The target is a GNAT family N-acetyltransferase from Micromonospora, or possibly one domain of it. The site is a largely helical surface where nonpolar side chains lie among several arginines, and the binder is a helical miniprotein of 67 residues.

Target sequence: MITTDHAAALAGTWAGFTVRLATTPDDLQAVVALRRRLRRHDAFYDPDGDALRDAVSYVWIAERDGDLVATGRAIPFATGAARSLEIDAPVADIGVDNSFMEIGGLVADPGSGLLAGQAIMRLATAWMAHNTACRRVFGFCRQPVTVFYRRLGFAVRPTPFVPTRSTVSGIPLFLIHRDLAAPV

Starting binder: MTKKEEEELEKLFDEILKYFRKGDFKKLLKTLVKIIKKFDPKTAKFAINALFGEFYEDLYNKEKKKK

At the outset, the binder's first helix faces target Val147, Arg150 and Arg151. Its third helix runs from the target's Pro144, Val145 and Phe148, past Leu114 and Gln118, to Trp14, Ala15 and Arg122. All structures and binding changes described here are computational predictions, not experimental observations. Each trial modifies the best design so far, the incumbent, and is compared with it.

The first trial, p.Glu10Asp, shortens a first-helix residue that forms a salt bridge with target Arg151. Predicted binding is essentially unchanged, and the starting design remains the incumbent. Asp10 pairs with both Arg150 and Arg151, but binder Phe13 loses contact with target Val147, so gain and loss may cancel.

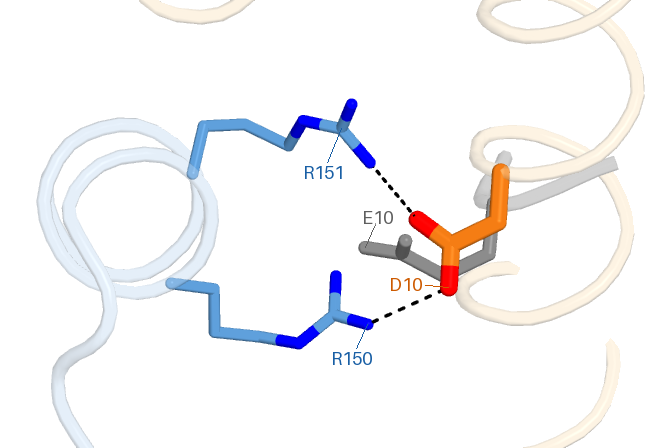
The p.Glu10Asp mutation, with the old side chain in gray, the new one in orange, and target Arg150 and Arg151 in blue. In every panel, a dashed line is a polar contact in that particular model; some don't hold up in repeat predictions, and the text doesn't count them.

The second trial combines p.Leu29Lys and p.Lys42Glu. Leu29, in the second helix, has no lasting contact with the target, while Lys42, in the third, rests against target Pro144. The modelled interaction gets stronger, and both mutations are carried forward. Glu42 keeps the proline contact and adds a salt bridge to target Arg142, whereas Lys29 still has no steady partner. Elsewhere, packing is lost between binder Ala47 and target Val147, and between binder Glu57 and target Arg122. Charge reversal beside an arginine is a plausible benefit, although neither mutation is tested alone.

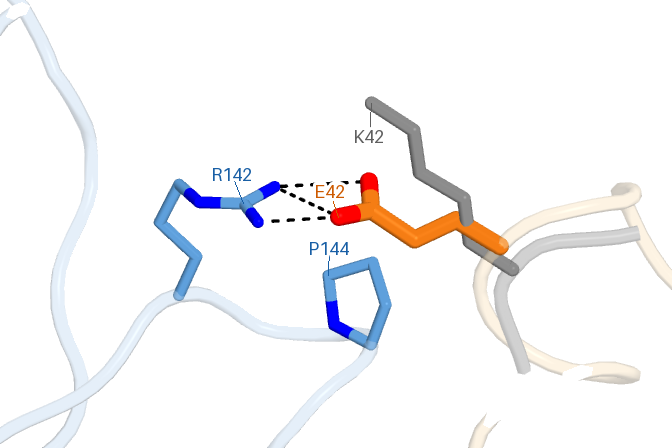
The p.Lys42Glu mutation beside target Arg142 and Pro144.

Next, p.Ala50Leu enlarges a third-helix residue whose methyl group touches target Arg151. This is predicted to diminish binding greatly, and alanine stays. The variant cannot be placed on the target with confidence, so its contacts are unknown. A branched side chain may simply need more room than this part of the interface offers.

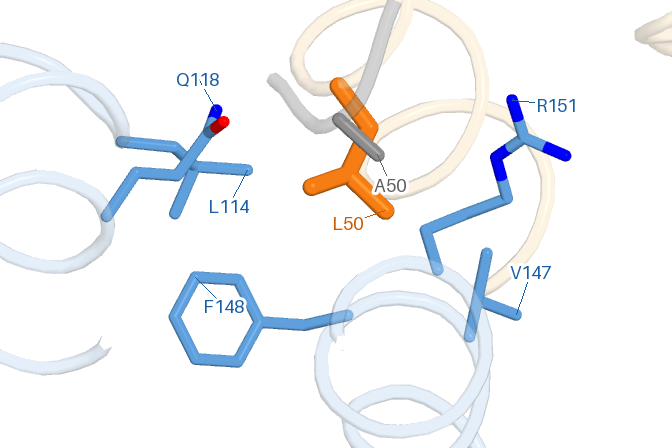
The p.Ala50Leu mutation among target Leu114, Gln118, Val147, Phe148 and Arg151.

The fourth trial makes p.Glu6Trp and p.Leu9Met in the first helix, where Glu6 forms a salt bridge with target Arg150 and Leu9 lies against target Val147. The modelled interaction becomes much weaker, and neither mutation is kept. No reliable binding arrangement emerges. The bulky indole, the more flexible methionine or both could be responsible.

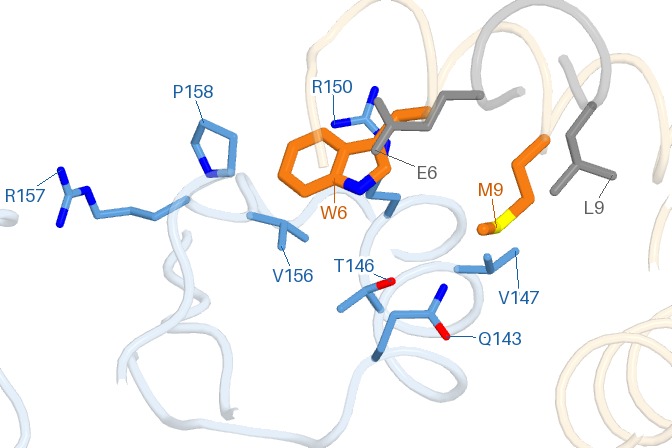
The p.Glu6Trp and p.Leu9Met mutations, with nearby target residues including Gln143, Val147 and Arg150.

The fifth trial applies p.Glu10Asp to an incumbent that now carries Lys29 and Glu42, and in which Glu10 still pairs with target Arg151. Here the mutation is predicted to boost binding, and it is adopted. Asp10 again bridges to Arg150 and Arg151. Binder Ala47 regains target Val147, while binder Glu6 gives up its salt bridge to Arg150. The double pairing now comes with a gain in packing instead of a loss, which may explain why the same mutation fares differently in a new background.

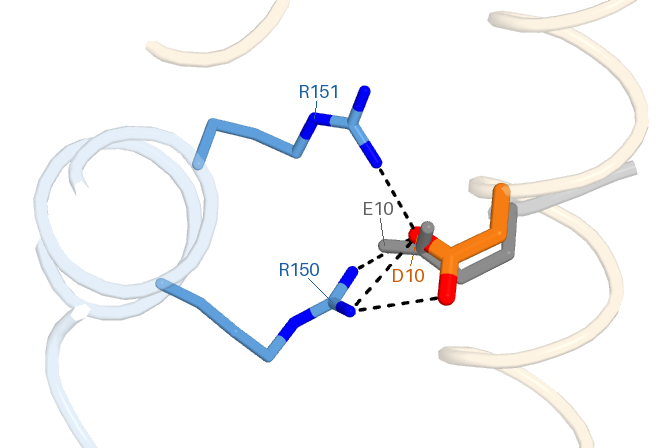
The p.Glu10Asp mutation with target Arg150 and Arg151.

In the sixth trial, p.Gly53Tyr puts an aromatic ring on the third helix, where glycine only grazes target Trp14, Leu115, Gln118 and Arg122. Predicted binding falls sharply, so Gly53 is retained. The variant has no dependable placement. The glycine probably lets the helix approach closely, leaving too little space for a ring.

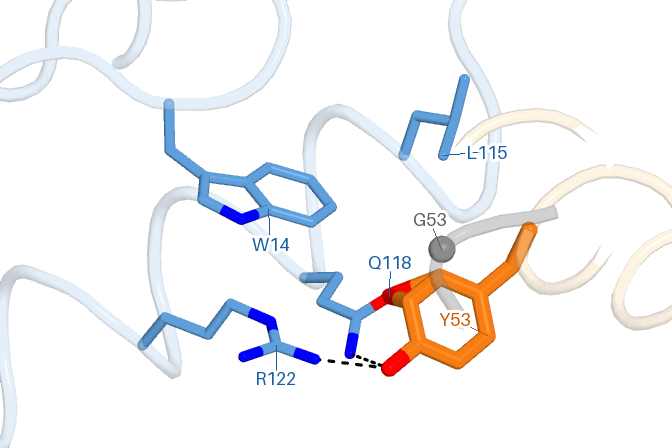
The p.Gly53Tyr mutation amid target Trp14, Leu115, Gln118 and Arg122.

The seventh trial, p.Thr43Gly, removes a third-helix side chain that sits against target Pro144. The result is a much weaker modelled interaction, and the incumbent stands. The binder takes up a different position, with Gly43 only brushing target Arg142, Pro144 and Val145. Threonine may help seat the helix on the proline, and glycine may also loosen the helix itself.

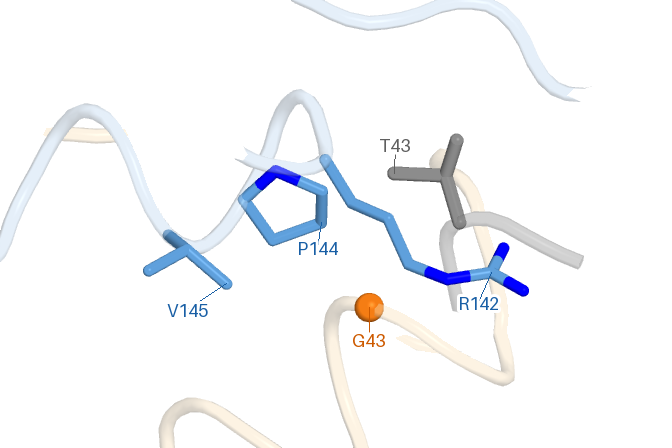
The p.Thr43Gly mutation near target Arg142, Pro144 and Val145, with the earlier binder superimposed on the variant's pose.

With p.Phe13Glu, an acid replaces a first-helix ring that lies against target Arg151. The mutation is predicted to diminish binding markedly and is dropped. Glu13 does touch Arg151 and form a salt bridge with it, as binder Asp14 also pairs with that arginine, but Asp10 loses its own bridge there. Packing shifts along the third helix, and binder Tyr56 loses its hydrogen bond to the backbone of target Ala15. Several carboxylates may be competing for one arginine, so that an added salt bridge costs more than it brings.

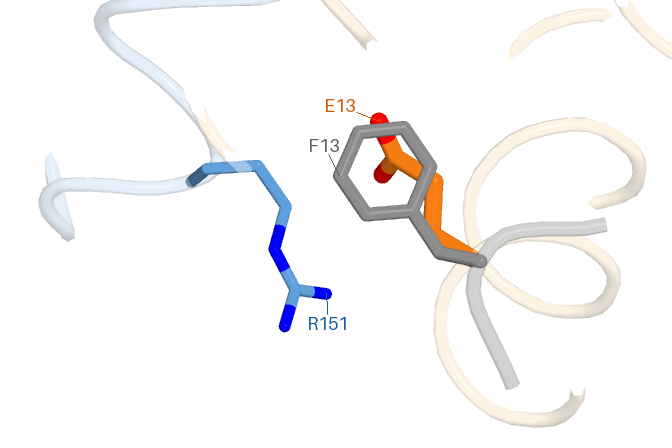
The p.Phe13Glu mutation next to target Arg151.

The ninth trial, p.Glu6Lys, reverses the charge of a residue that now touches target Arg150 without a salt bridge. The modelled interaction gets far weaker, leaving the incumbent in place. No trustworthy complex is predicted, but repulsion between lysine and arginine is a reasonable inference.

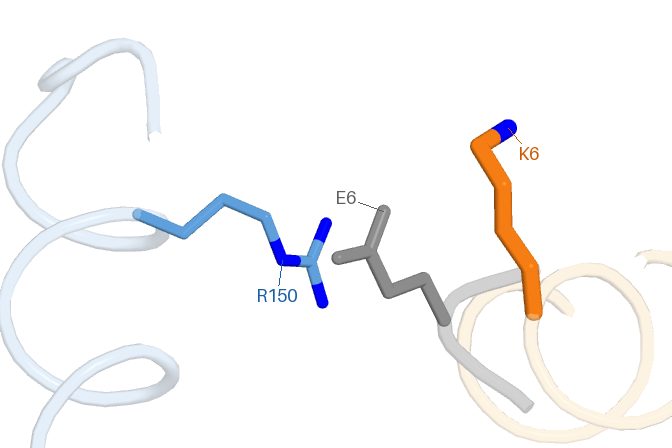
The p.Glu6Lys mutation by target Arg150, with the variant superimposed on the earlier design's pose.

At the same position, p.Glu6Asn exchanges the glutamate resting on target Arg150 for a shorter, neutral amide. This is predicted to boost binding, and the variant becomes the incumbent. Asn6 also rests on Arg150, so the contacts alone do not explain the gain. With binder Asp10 already pairing with that arginine, a compact polar residue may fit better than a second acid, a positive charge or a large ring.

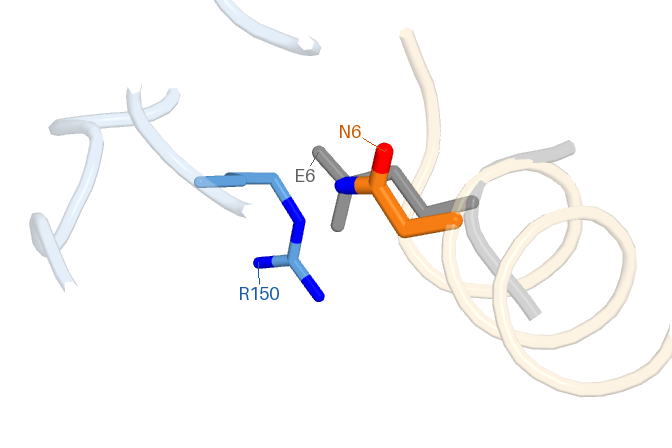
The p.Glu6Asn mutation by target Arg150.

The eleventh trial, p.Lys27Ser, alters a second-helix residue with no consistent target contact. The modelled interaction holds steady, and Lys27 stays. Serine likewise finds no partner, as expected away from the interface.

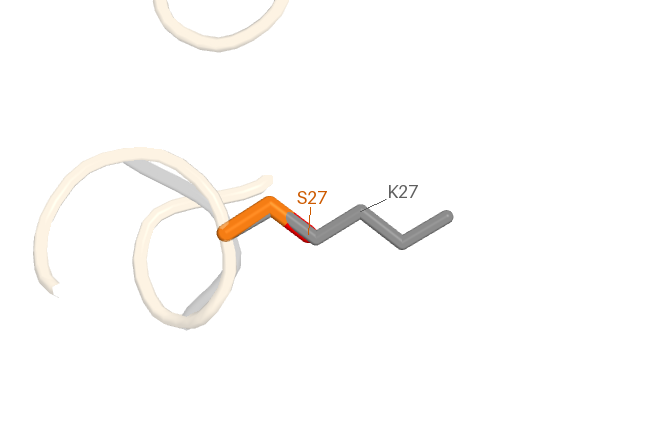
The p.Lys27Ser mutation, with no target residue near enough to draw.

Then p.Lys4Glu reverses a first-helix charge that has no stable partner on the target. Predicted binding is about the same, and the mutation is not retained. Glu4 also stays unengaged, suggesting that extra negative charge does little unless it reaches an arginine.

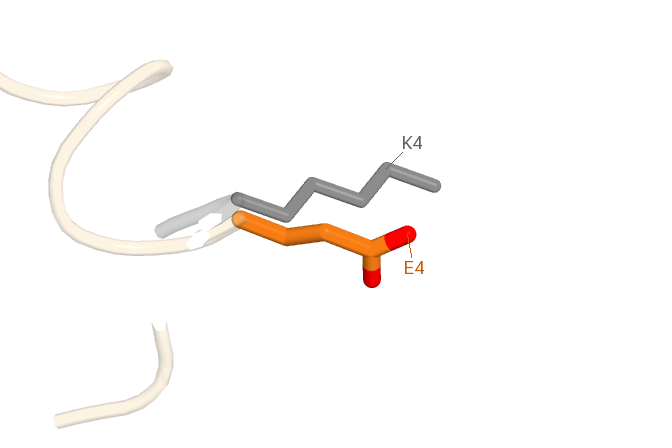
The p.Lys4Glu mutation, with no target residue within drawing range.

The thirteenth trial trims two rings through p.Phe13Ala and p.Phe46Ala. Phe13 contacts target Arg151, while Phe46, in the third helix, covers target Pro144, Val145 and Phe148. The modelled interaction is neither clearly stronger nor weaker, so the incumbent is unchanged. Ala13 still touches Arg151, and Ala46 keeps only Val145. Binder Asn49 loses hydrogen bonds to target Leu114 and Gln118, and binder Asp14 replaces Asp10 in pairing with Arg151. New packing, of binder Met1 on target Gln143 and binder Ala50 on Phe148, may compensate. One mutation could also be masking the other's effect.

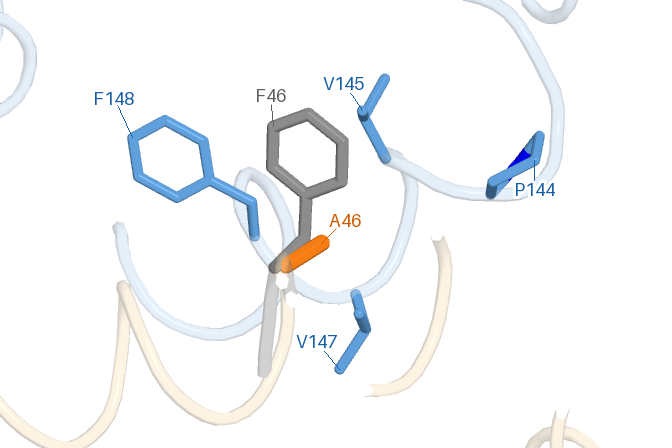
The p.Phe46Ala mutation with target Pro144, Val145, Val147 and Phe148.

In p.Phe13Leu, the ring against target Arg151 gives way to a smaller aliphatic side chain. The modelled interaction strengthens, and leucine joins the incumbent. Leu13 preserves the contact, while binder Asp14 gains a salt bridge to Arg151, and binder Asp10 and Met1 settle against target Arg150 and Gln143, respectively. Leucine probably gives the neighboring acids room without adding a competing charge, as glutamate does.

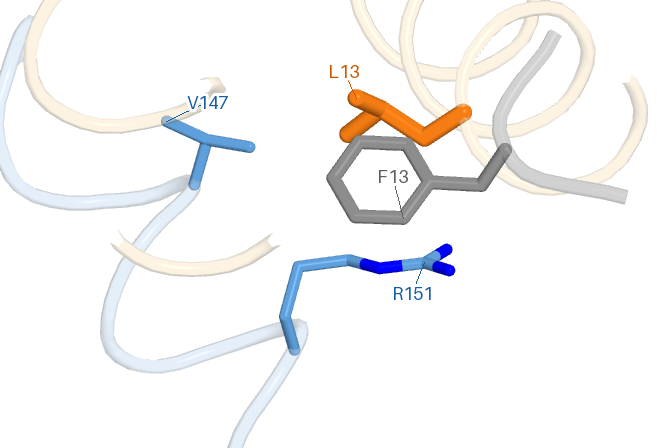
The p.Phe13Leu mutation with target Val147 and Arg151.

The fifteenth trial, p.Thr43Lys, introduces a long, positive side chain where threonine meets target Pro144. It is predicted to diminish binding severely, and Thr43 is kept. Lys43 makes only glancing contact with target Gln143, Pro144 and Val147. Together with the glycine result, this suggests that a compact fit against the proline matters.

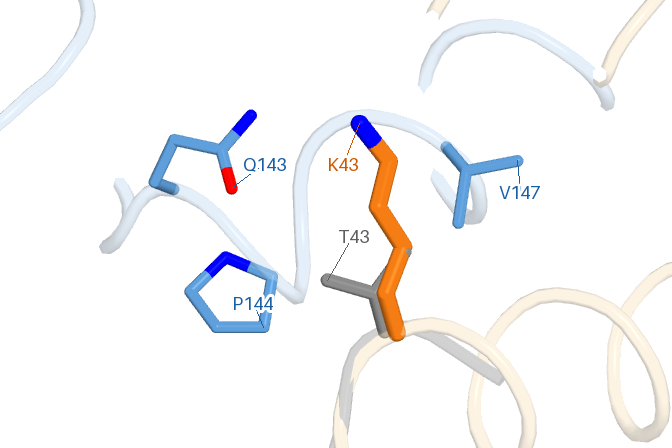
The p.Thr43Lys mutation near target Gln143, Pro144 and Val147.

The best design overall carries p.Glu6Asn, p.Glu10Asp, p.Phe13Leu, p.Leu29Lys and p.Lys42Glu. Its modelled interaction is far stronger than that of the starting binder, and its interface is predicted with confidence.

Final binder: MTKKENEELDKLLDEILKYFRKGDFKKLKKTLVKIIKKFDPETAKFAINALFGEFYEDLYNKEKKKK

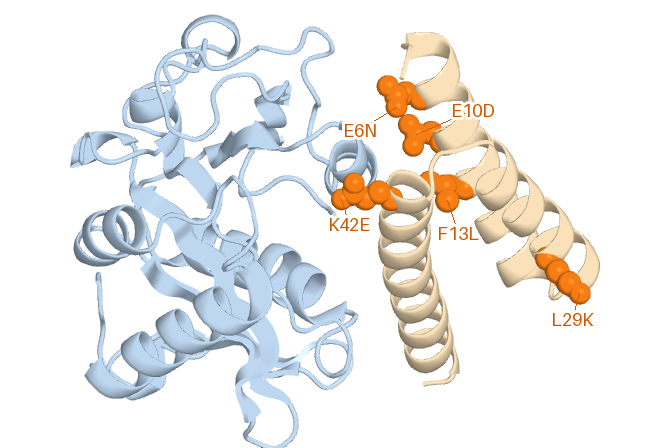
The whole final complex, with the target in pale blue, the binder in pale orange and side chains that differ from the start as orange spheres.

For this target, the predictions favor well-placed acids surrounded by closely fitting neutral residues. On the binder's first helix, Asp10 and Asp14 engage the target's Arg150 and Arg151 patch, supported by a small polar residue at position 6 and leucines at 9 and 13. On the third helix, Glu42 and Glu54 pair with target Arg142 and Arg151, while compact Thr43, Ala50 and Gly53 appear to allow a close approach. Binder Asn49 hydrogen-bonds to target Leu114 and Gln118, and binder Tyr56 and Glu57 hold the region around target Trp14, although these three binder positions are never varied. Binder Phe46 covers the nonpolar patch but is not shown to be essential.

The predictions disfavor bulk at binder positions 50 and 53, glycine or lysine at 43, a positive charge at 6 and another acid at 13. The single mutations made away from the interface offer no predicted advantage.